Engineer: The target is a bacterial high-potential iron-sulfur protein.

Target sequence: MKTASSSKRTLLKTLLLMLPAALFGQRLSAQERLSEEDQMAKILLYVHDAKEVDISNSAASRYQSSQDCSNCLLFQNSGDEEWAPCSIFQNKLVNKNGWCSAWVLKS

Starting minibinder: QVEFYALLFKALVNAGGSKEKVMEVMRHILYNIIEYMEEEVEKAIKEEPEEEKEELKKELEKEIKKLEELHEKIMKEYEKSQ

In silico complex, binder last:
Amino acid sequence: MKTASSSKRTLLKTLLLMLPAALFGQRLSAQERLSEEDQMAKILLYVHDAKEVDISNSAASRYQSSQDCSNCLLFQNSGDEEWAPCSIFQNKLVNKNGWCSAWVLKS
Amino acid sequence: QVEFYALLFKALVNAGGSKEKVMEVMRHILYNIIEYMEEEVEKAIKEEPEEEKEELKKELEKEIKKLEELHEKIMKEYEKSQ
């Protein structure tokens, strides 16, 4: 009898429904820095330094070396802050030199 | 993944991207979500009996189809809206 397979099915369904326990504290300050291990960060291939983007990953096919958070529409920089809120990551702080696959040129 | 997709779409629209940029980015986001789901299922089934692998793959296919249908619906309606 493989009762562990029922537990894995439940875990997989939870994963597919995108309800990670680590994001339960969304009431935490917008001052919190986004972790590269955050589930949303992993999905969008966020890295703190755009030079670390894995260009062999087909999910990062949009990447170009001119792109980083400092020139992204979603980066809410009010000055020369190294870390500023990003709209797509629920206003968690991202690094100005970072990148994710949702990057959009600031206009 | 359906909720995540919808939230990202709303965030992009609210940020003021052009219709073309939003549609392009959402297509890439869809691809990213699907790749993530496939990778996670692949990890989960690696050591499992054949019966469990098939069941997990079936659930994955169902969730991917839901997401693709949502994407097509949202993009179709968004394309018409302007």

Analyst: All the structures here are computer models, so every binding outcome is a prediction rather than a measurement.

Engineer: The first candidate puts methionine in place of the binder's Leu8, a helix 1 residue resting against target Leu44 and Ile88. What happens?

Analyst: The modelled interface improves, and this becomes the working design. Met8 keeps those partners and adds target Met40, while binder Phe4 gains target Gln39. A longer, flexible side chain probably covers this hydrophobic patch more fully.

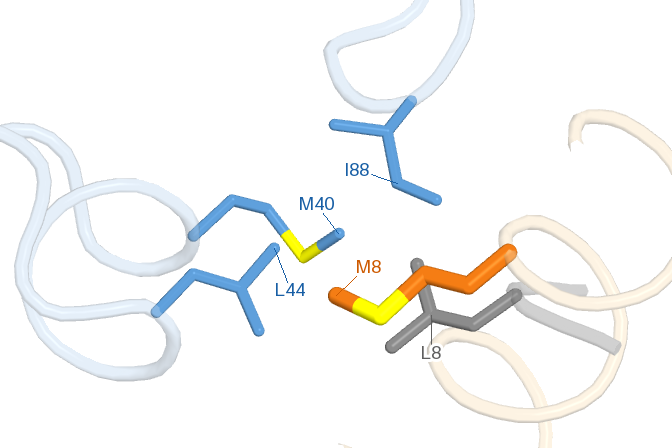
Methionine in place of Leu8, with the old side chain gray, the new one orange, and target Met40, Leu44 and Ile88 blue. The close-ups each come from a single predicted structure, whose polar contacts are dashed; a bond that most other predictions lack is treated as absent in the text.

Engineer: What about leucine in place of Glu52, which grazes target Arg9 from helix 3?

Analyst: The modelled interface holds steady, so Glu52 stays. Leu52 lies against target Arg9, and binder Glu55 gains a salt bridge to target Lys13. Extra contact here seems to count for little.

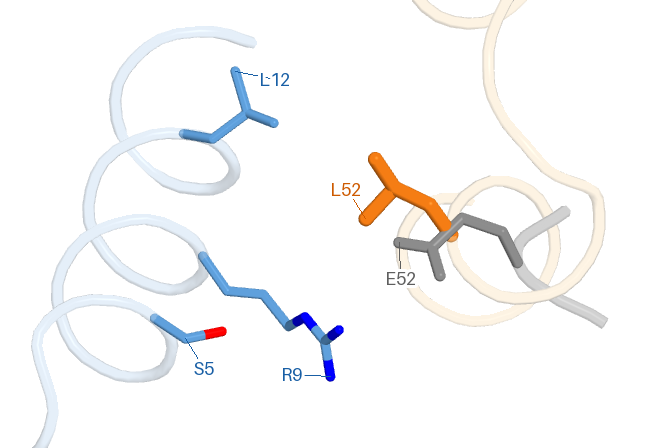
Leucine in place of Glu52, near target Ser5, Arg9 and Leu12.

Engineer: And aspartate in place of Leu56, which meets target Leu12 from the same helix?

Analyst: There is no real change, and the mutation is dropped. Asp56 still touches target Leu12 and forms a salt bridge with Arg9, but binder Glu48 loses its bridge to target Lys8. Gain and loss may cancel.

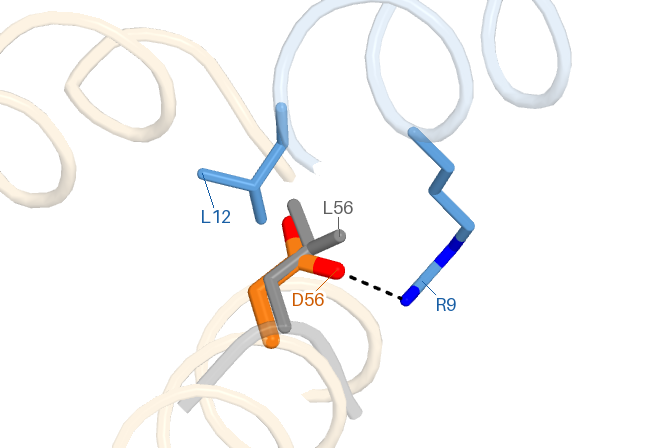
Aspartate in place of Leu56, with target Arg9 and Leu12.

Engineer: In helix 2, His28 leans on target Arg62. How does asparagine in place of His28 fare?

Analyst: The modelled interface deteriorates, so the working design stands. Asn28 still meets target Arg62, but binder Met8 loses target Met40 and binder Ala11 loses target Ile88. The shorter side chain may let the binder settle differently, though the local contacts don't explain the result.

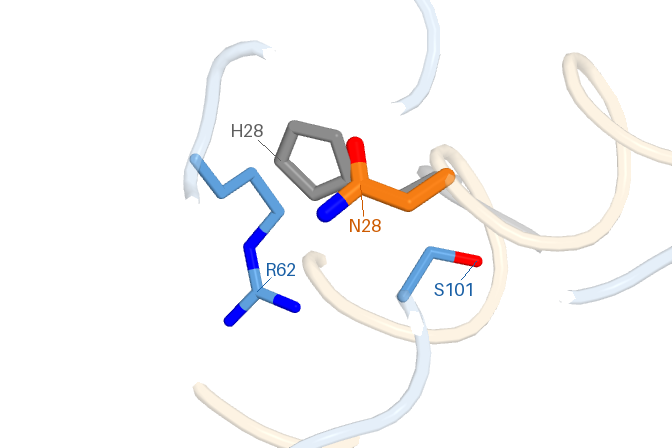
Asparagine in place of His28, beside target Arg62 and Ser101.

Engineer: This candidate has methionine in place of Phe4 in helix 1 and, in helix 2, glutamine in place of both Lys21 and His28, plus histidine in place of Tyr31. On the target, Phe4 touches Gln39, Met40 and Ile43, Lys21 skims Val104, and His28 meets Arg62. Tyr31 hydrogen-bonds to Ser58 and touches Ala59.

Analyst: Together they improve the modelled interface, and all enter the working design. Met4 sits against target Leu19 and Ile43. Gln21 rests on target Val104 and hydrogen-bonds to the Leu105 backbone. Gln28 bonds to the target's Ala59 backbone and touches Arg62 and Ser101. His31 preserves the tyrosine's contacts, and binder Glu24 gains a salt bridge to target Arg62. Glutamine amides plausibly suit the exposed backbone of these loops, but no single mutation can take the credit.

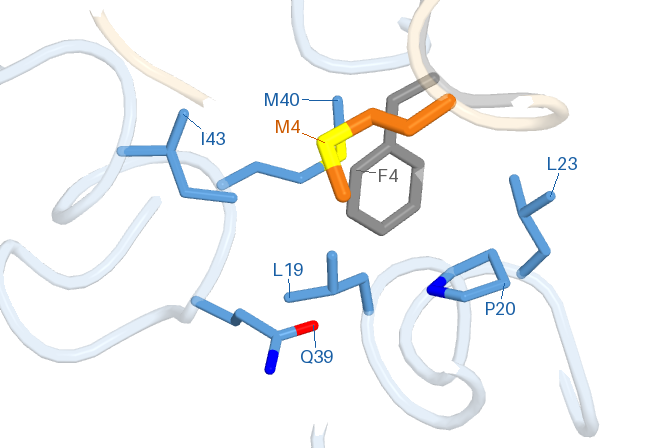
Methionine in place of Phe4, with target residues including Leu19, Gln39, Met40 and Ile43.

Engineer: Does glutamine in place of Glu59 matter? That helix 3 glutamate only brushes target Lys13.

Analyst: It leaves the modelled interface much the same and is not kept. Gln59 finds no lasting partner, suggesting the charge contributes little.

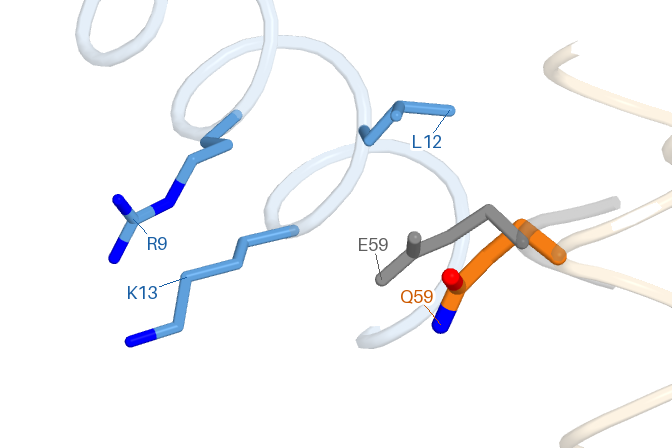
Glutamine in place of Glu59, near target Arg9, Leu12 and Lys13.

Engineer: Next come histidine in place of Gln28 and methionine in place of Ile33 in helix 2, with isoleucine in place of Leu56 and lysine in place of Glu68 in helix 3. Gln28 holds the target's Ala59 backbone, Arg62 and Ser101. Ile33 grazes target Ile43, Leu56 touches target Leu12, and Glu68 has no regular partner.

Analyst: The result is about level, so none is adopted. His28 swaps the backbone hydrogen bond for one to target Ser101, while the other mutated positions behave as before. Binder Tyr36 gains target Lys42, but binder Ile29 loses target Ala102 and binder His31 loses target Ser58 and Ala59. These trades may balance out.

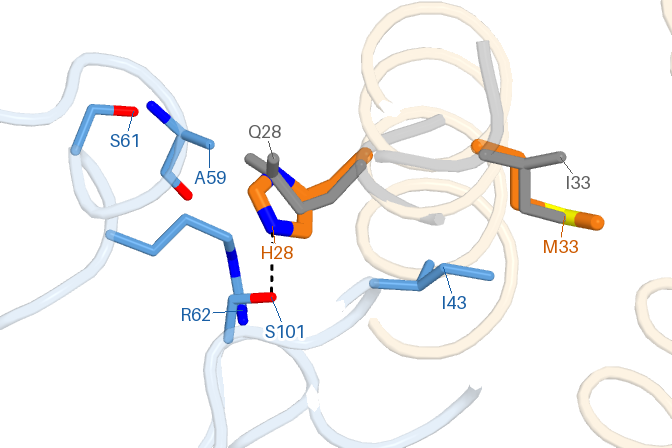
Histidine in place of Gln28 and methionine in place of Ile33, with target Ile43, Ala59, Arg62 and Ser101.

Engineer: Consider leucine in place of Gly17 in a loop, tyrosine in place of Asn32 and phenylalanine in place of Met37 in helix 2, and glutamine in place of Glu59. Asn32 touches target Ile43 and hydrogen-bonds to its backbone and to Ser101. Met37 meets target Leu16, while Gly17 and Glu59 skim target Leu73 and Lys13, respectively.

Analyst: The modelled interface deteriorates sharply, and the candidate is discarded. The binder's placement is too uncertain to read contacts from. Gln59 is neutral alone, so suspicion falls on the others: tyrosine may not fit the asparagine's site, phenylalanine may crowd its neighbours, or the loop may need glycine's flexibility.

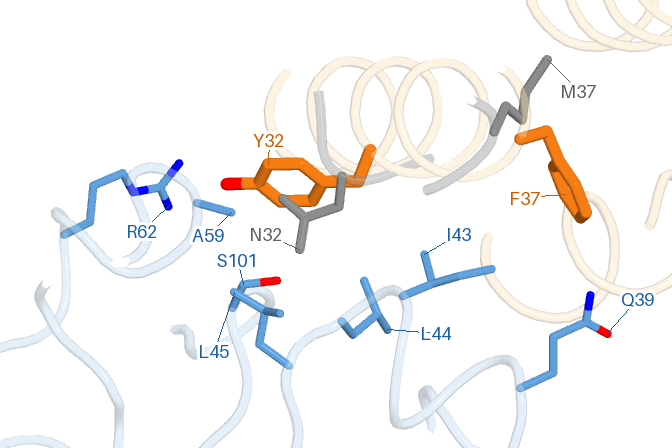
Tyrosine in place of Asn32 and phenylalanine in place of Met37, with target residues including Ile43, Leu44 and Ser101.

Engineer: What of tyrosine in place of Ala15, which touches target Leu73 from helix 1?

Analyst: With that mutation the modelled interface deteriorates, so Ala15 remains. Tyr15 reaches target Leu74, Gln76 and Ser87 and hydrogen-bonds to Gln76, but gives up Leu73. A small side chain may allow a close fit that the new contacts cannot replace.

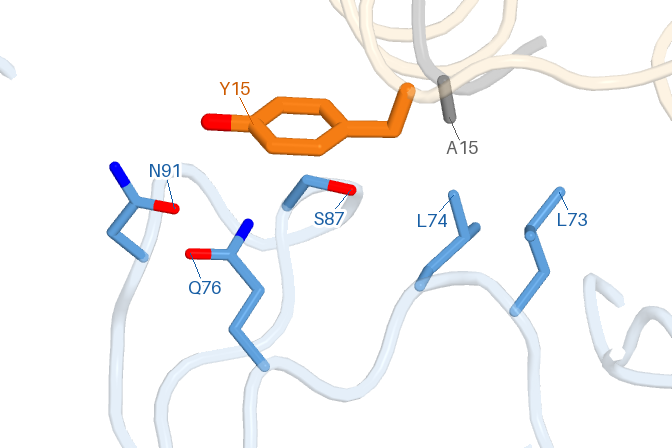
Tyrosine in place of Ala15, with target Leu73, Leu74, Gln76 and Ser87.

Engineer: Another candidate has leucine in place of Gln1 at the N-terminus, phenylalanine in place of Met4, isoleucine in place of Met8 and phenylalanine in place of His31. On the target, Gln1 touches Leu19, Met4 touches Leu19 and Ile43, and Met8 touches Met40, Leu44 and Ile88. His31 bonds to Ser58 and meets Ala59.

Analyst: The modelled interface neither gains nor loses, and the working design stands. Leu1 meets target Leu16, and Phe4 covers target Met40 and Leu44. Ile8 loses target Met40, and Phe31 keeps its neighbours without the hydrogen bond. Binder Leu7 gains target Ile88 and binder Glu40 gains target Leu15, while binder Ala11 loses target Ser87 and Ile88, and binder Gln28 loses target Ser101. The packing seems merely redistributed.

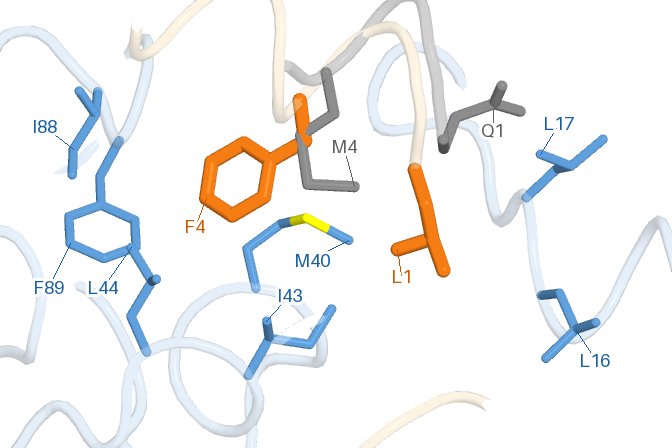
Phenylalanine in place of Met4 and leucine in place of Gln1, with target residues including Leu16, Met40 and Leu44.

Engineer: How about serine in place of Leu12 in helix 1, threonine in place of Tyr36 in helix 2, and valine in place of Glu52 and alanine in place of Glu55 in helix 3? On the target, Leu12 touches Leu74, Tyr36 touches Leu19 and Ile43 and hydrogen-bonds to Gln39, Glu52 meets Ser5, and Glu55 pairs with Arg9.

Analyst: A large deterioration follows, and nothing is kept. Ser12 only skims target Leu74 and Ile88, Thr36 retains just target Ile43, and Val52 and Ala55 lose touch. Binder Ile29 gains target Ile88, but binder Ala15, Val25 and His31 shed contacts. Shrinking the large side chains probably leaves hydrophobic surface uncovered, though the blame cannot be divided.

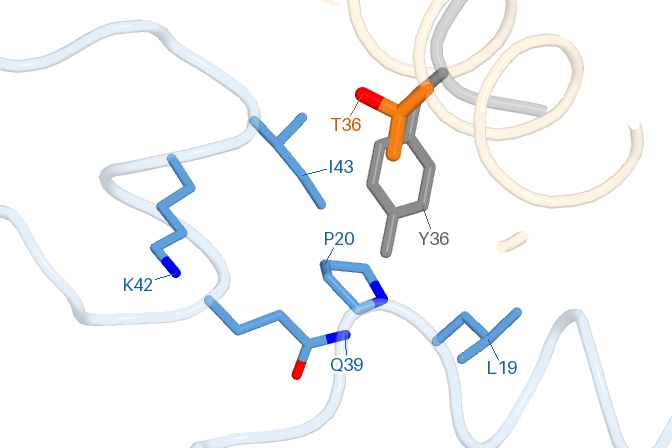
Threonine in place of Tyr36, with target residues including Leu19, Gln39 and Ile43.

Engineer: And leucine in place of Ile29, which rests on target Ala102 from helix 2?

Analyst: The modelled interface deteriorates, so isoleucine stays. Leu29 leaves target Ala102 and just grazes Leu44. Binder Val25 loses target Val104, although binder Glu24 gains packing against target Arg62. The two isomers are equally large, so branching near the backbone probably matters.

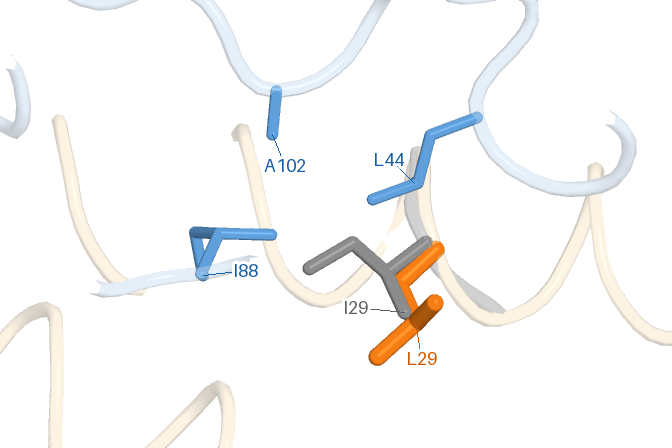
Leucine in place of Ile29, with target Leu44, Ile88 and Ala102.

Engineer: Glu35, in helix 2, lightly touches target Asn57, Ser58 and Ala59. What does glycine in place of Glu35 do?

Analyst: The modelled interface is essentially unchanged, and Glu35 stays. Gly35 makes no persistent contact, so those light touches appear dispensable.

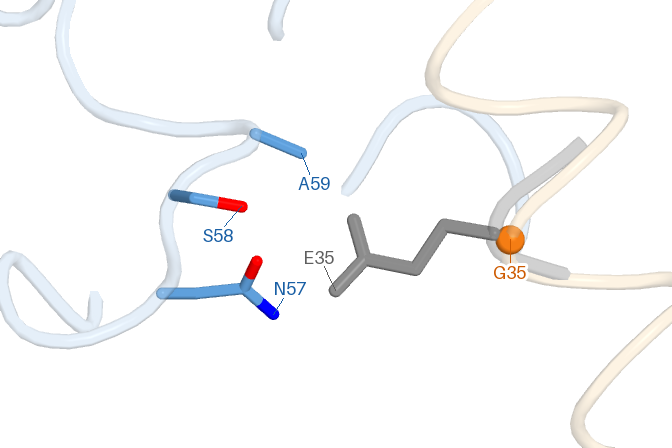
Glycine in place of Glu35, near target Asn57, Ser58 and Ala59.

Engineer: Take glutamate in place of Gln28, leucine in place of His31, histidine in place of Asn32 and tryptophan in place of Glu55. On the target, Gln28 hydrogen-bonds to the Ala59 backbone, His31 to Ser58, and Asn32 to the Ile43 backbone and Ser101. Glu55 forms a salt bridge with Arg9.

Analyst: This set makes the modelled interface deteriorate and is set aside. Glu28 keeps only target Arg62, Leu31 disengages, and Trp55 lies against target Arg9 without a bridge. His32 preserves the asparagine's bonds, adds one to the target's Ala59 backbone and touches Leu45. Elsewhere, binder Ile29 gains contacts while helix 1 loses some. The lost bonds at binder positions 28 and 31 may outweigh the gains, since neither glutamate nor leucine has a side-chain donor.

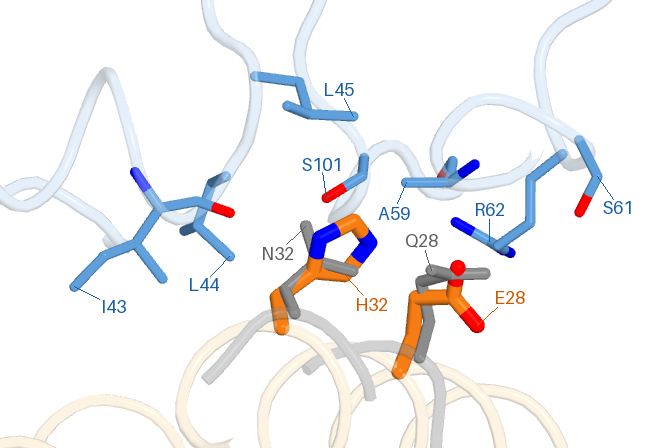
Histidine in place of Asn32 and glutamate in place of Gln28, with target residues including Ile43, Ala59, Arg62 and Ser101.

Engineer: What happens with methionine in place of Gln1, which touches target Leu19?

Analyst: Here the modelled interface improves, and Met1 joins the working design. It rests on target Ile43, and its backbone hydrogen-bonds to that of target Leu16, as in the starting design. Any residue could offer that backbone, so the likely benefit is a flexible, nonpolar side chain that settles the terminus.

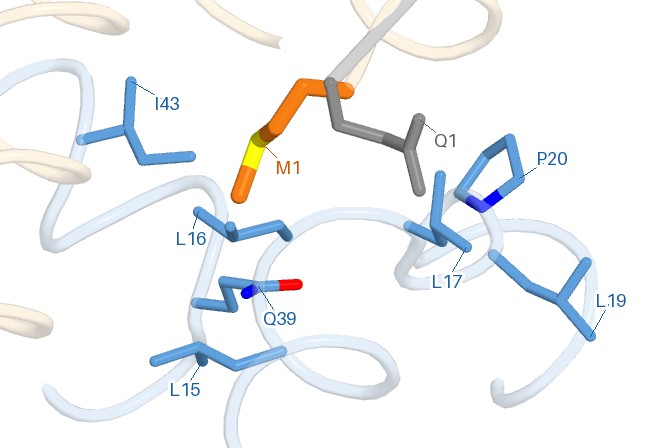
Methionine in place of Gln1, with target residues including Leu16, Leu19 and Ile43.

Engineer: Now take valine in place of Met8, tryptophan in place of Asn32, and tyrosine in place of both Glu55 and Glu59. Met8 covers target Met40, Leu44 and Ile88. Asn32 touches target Leu44 and bonds to the Ile43 backbone and Ser101. Glu55 grazes target Arg9, and Glu59 has no steady partner.

Analyst: The modelled interface deteriorates greatly, so the working design stands. Val8 reaches only target Ile88. Trp32 keeps the backbone bond and spreads onto target Leu45, Asn57 and Ala59, but loses Ser101. Binder Gln28 also loses its bond to target Ala59. The tyrosines engage target Arg9, Lys13 and Leu16, yet apparently cannot offset thinner packing and a disturbed polar network.

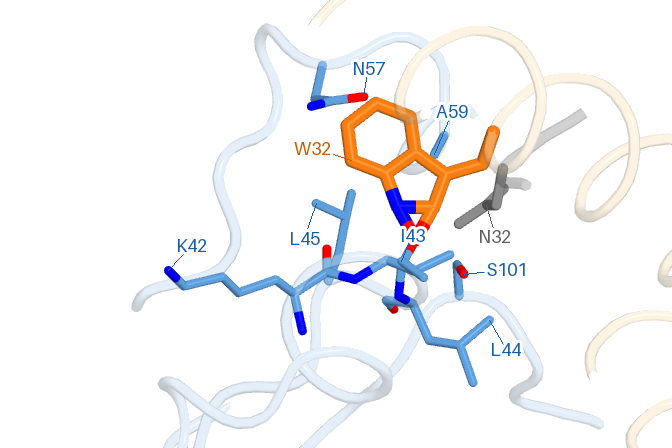
Tryptophan in place of Asn32, with target residues including Ile43, Leu45, Asn57, Ala59 and Ser101.

Engineer: What about arginine in place of Glu3 and lysine in place of Leu7 in helix 1, glycine in place of Ala44 in helix 2, and aspartate in place of Glu52? Glu3 skims target Leu19, Leu7 target Gln90, and Glu52 target Ser5. Ala44 makes no regular contact.

Analyst: The modelled interface stays level, and none is carried forward. Lys7 still brushes target Gln90 and the others find no lasting partner, so these positions seem peripheral.

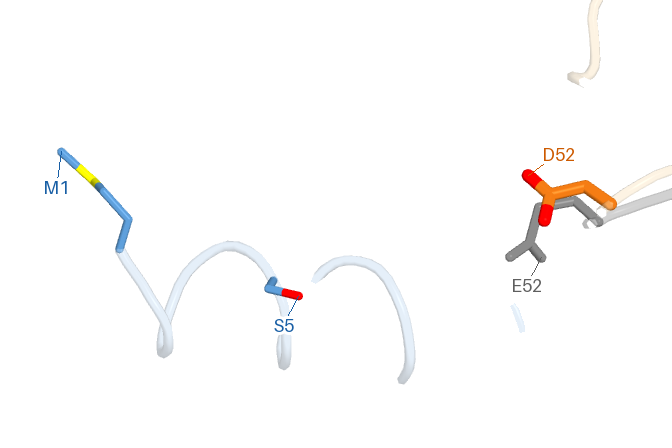
Aspartate in place of Glu52, near target Met1 and Ser5.

Engineer: Which design comes out best overall?

Analyst: The working design carrying Met1, Met4, Met8, Gln21, Gln28 and His31. Its modelled interface is greatly improved over the start and is predicted with confidence.

Final sequence: MVEMYALMFKALVNAGGSKEQVMEVMRQILHNIIEYMEEEVEKAIKEEPEEEKEELKKELEKEIKKLEELHEKIMKEYEKSQ

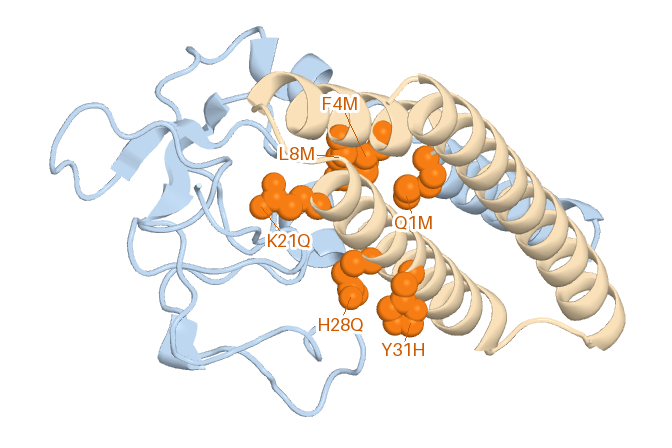
The whole final complex, with the target pale blue, the binder pale orange, and side chains that differ from the start as orange spheres.

Engineer: So what does this target want from a binder?

Analyst: The predictions favor flexible, nonpolar side chains over target Met40, Ile43, Leu44 and Ile88. Methionines at binder positions 1 and 8 each help individually, whereas Met4 is supported only as part of a group. The predictions also favor a small residue at binder position 15 against target Leu73, and isoleucine at 29 against target Ala102.

The target's loops appear to suit hydrogen-bonding side chains: binder Gln21 to the Leu105 backbone, Gln28 to the Ala59 backbone, His31 to Ser58, and Asn32 to Ser101 as well as the nearby helical backbone at Ile43. Helix 3 touches the target but tolerates varied substitutions with little predicted gain.

The mutations to avoid are tyrosine at binder position 15, asparagine at 28 and leucine at 29. With less certainty, because the evidence comes from combinations, the predictions also disfavor bulky rings at binder position 32 and small side chains at 8, 12 and 36.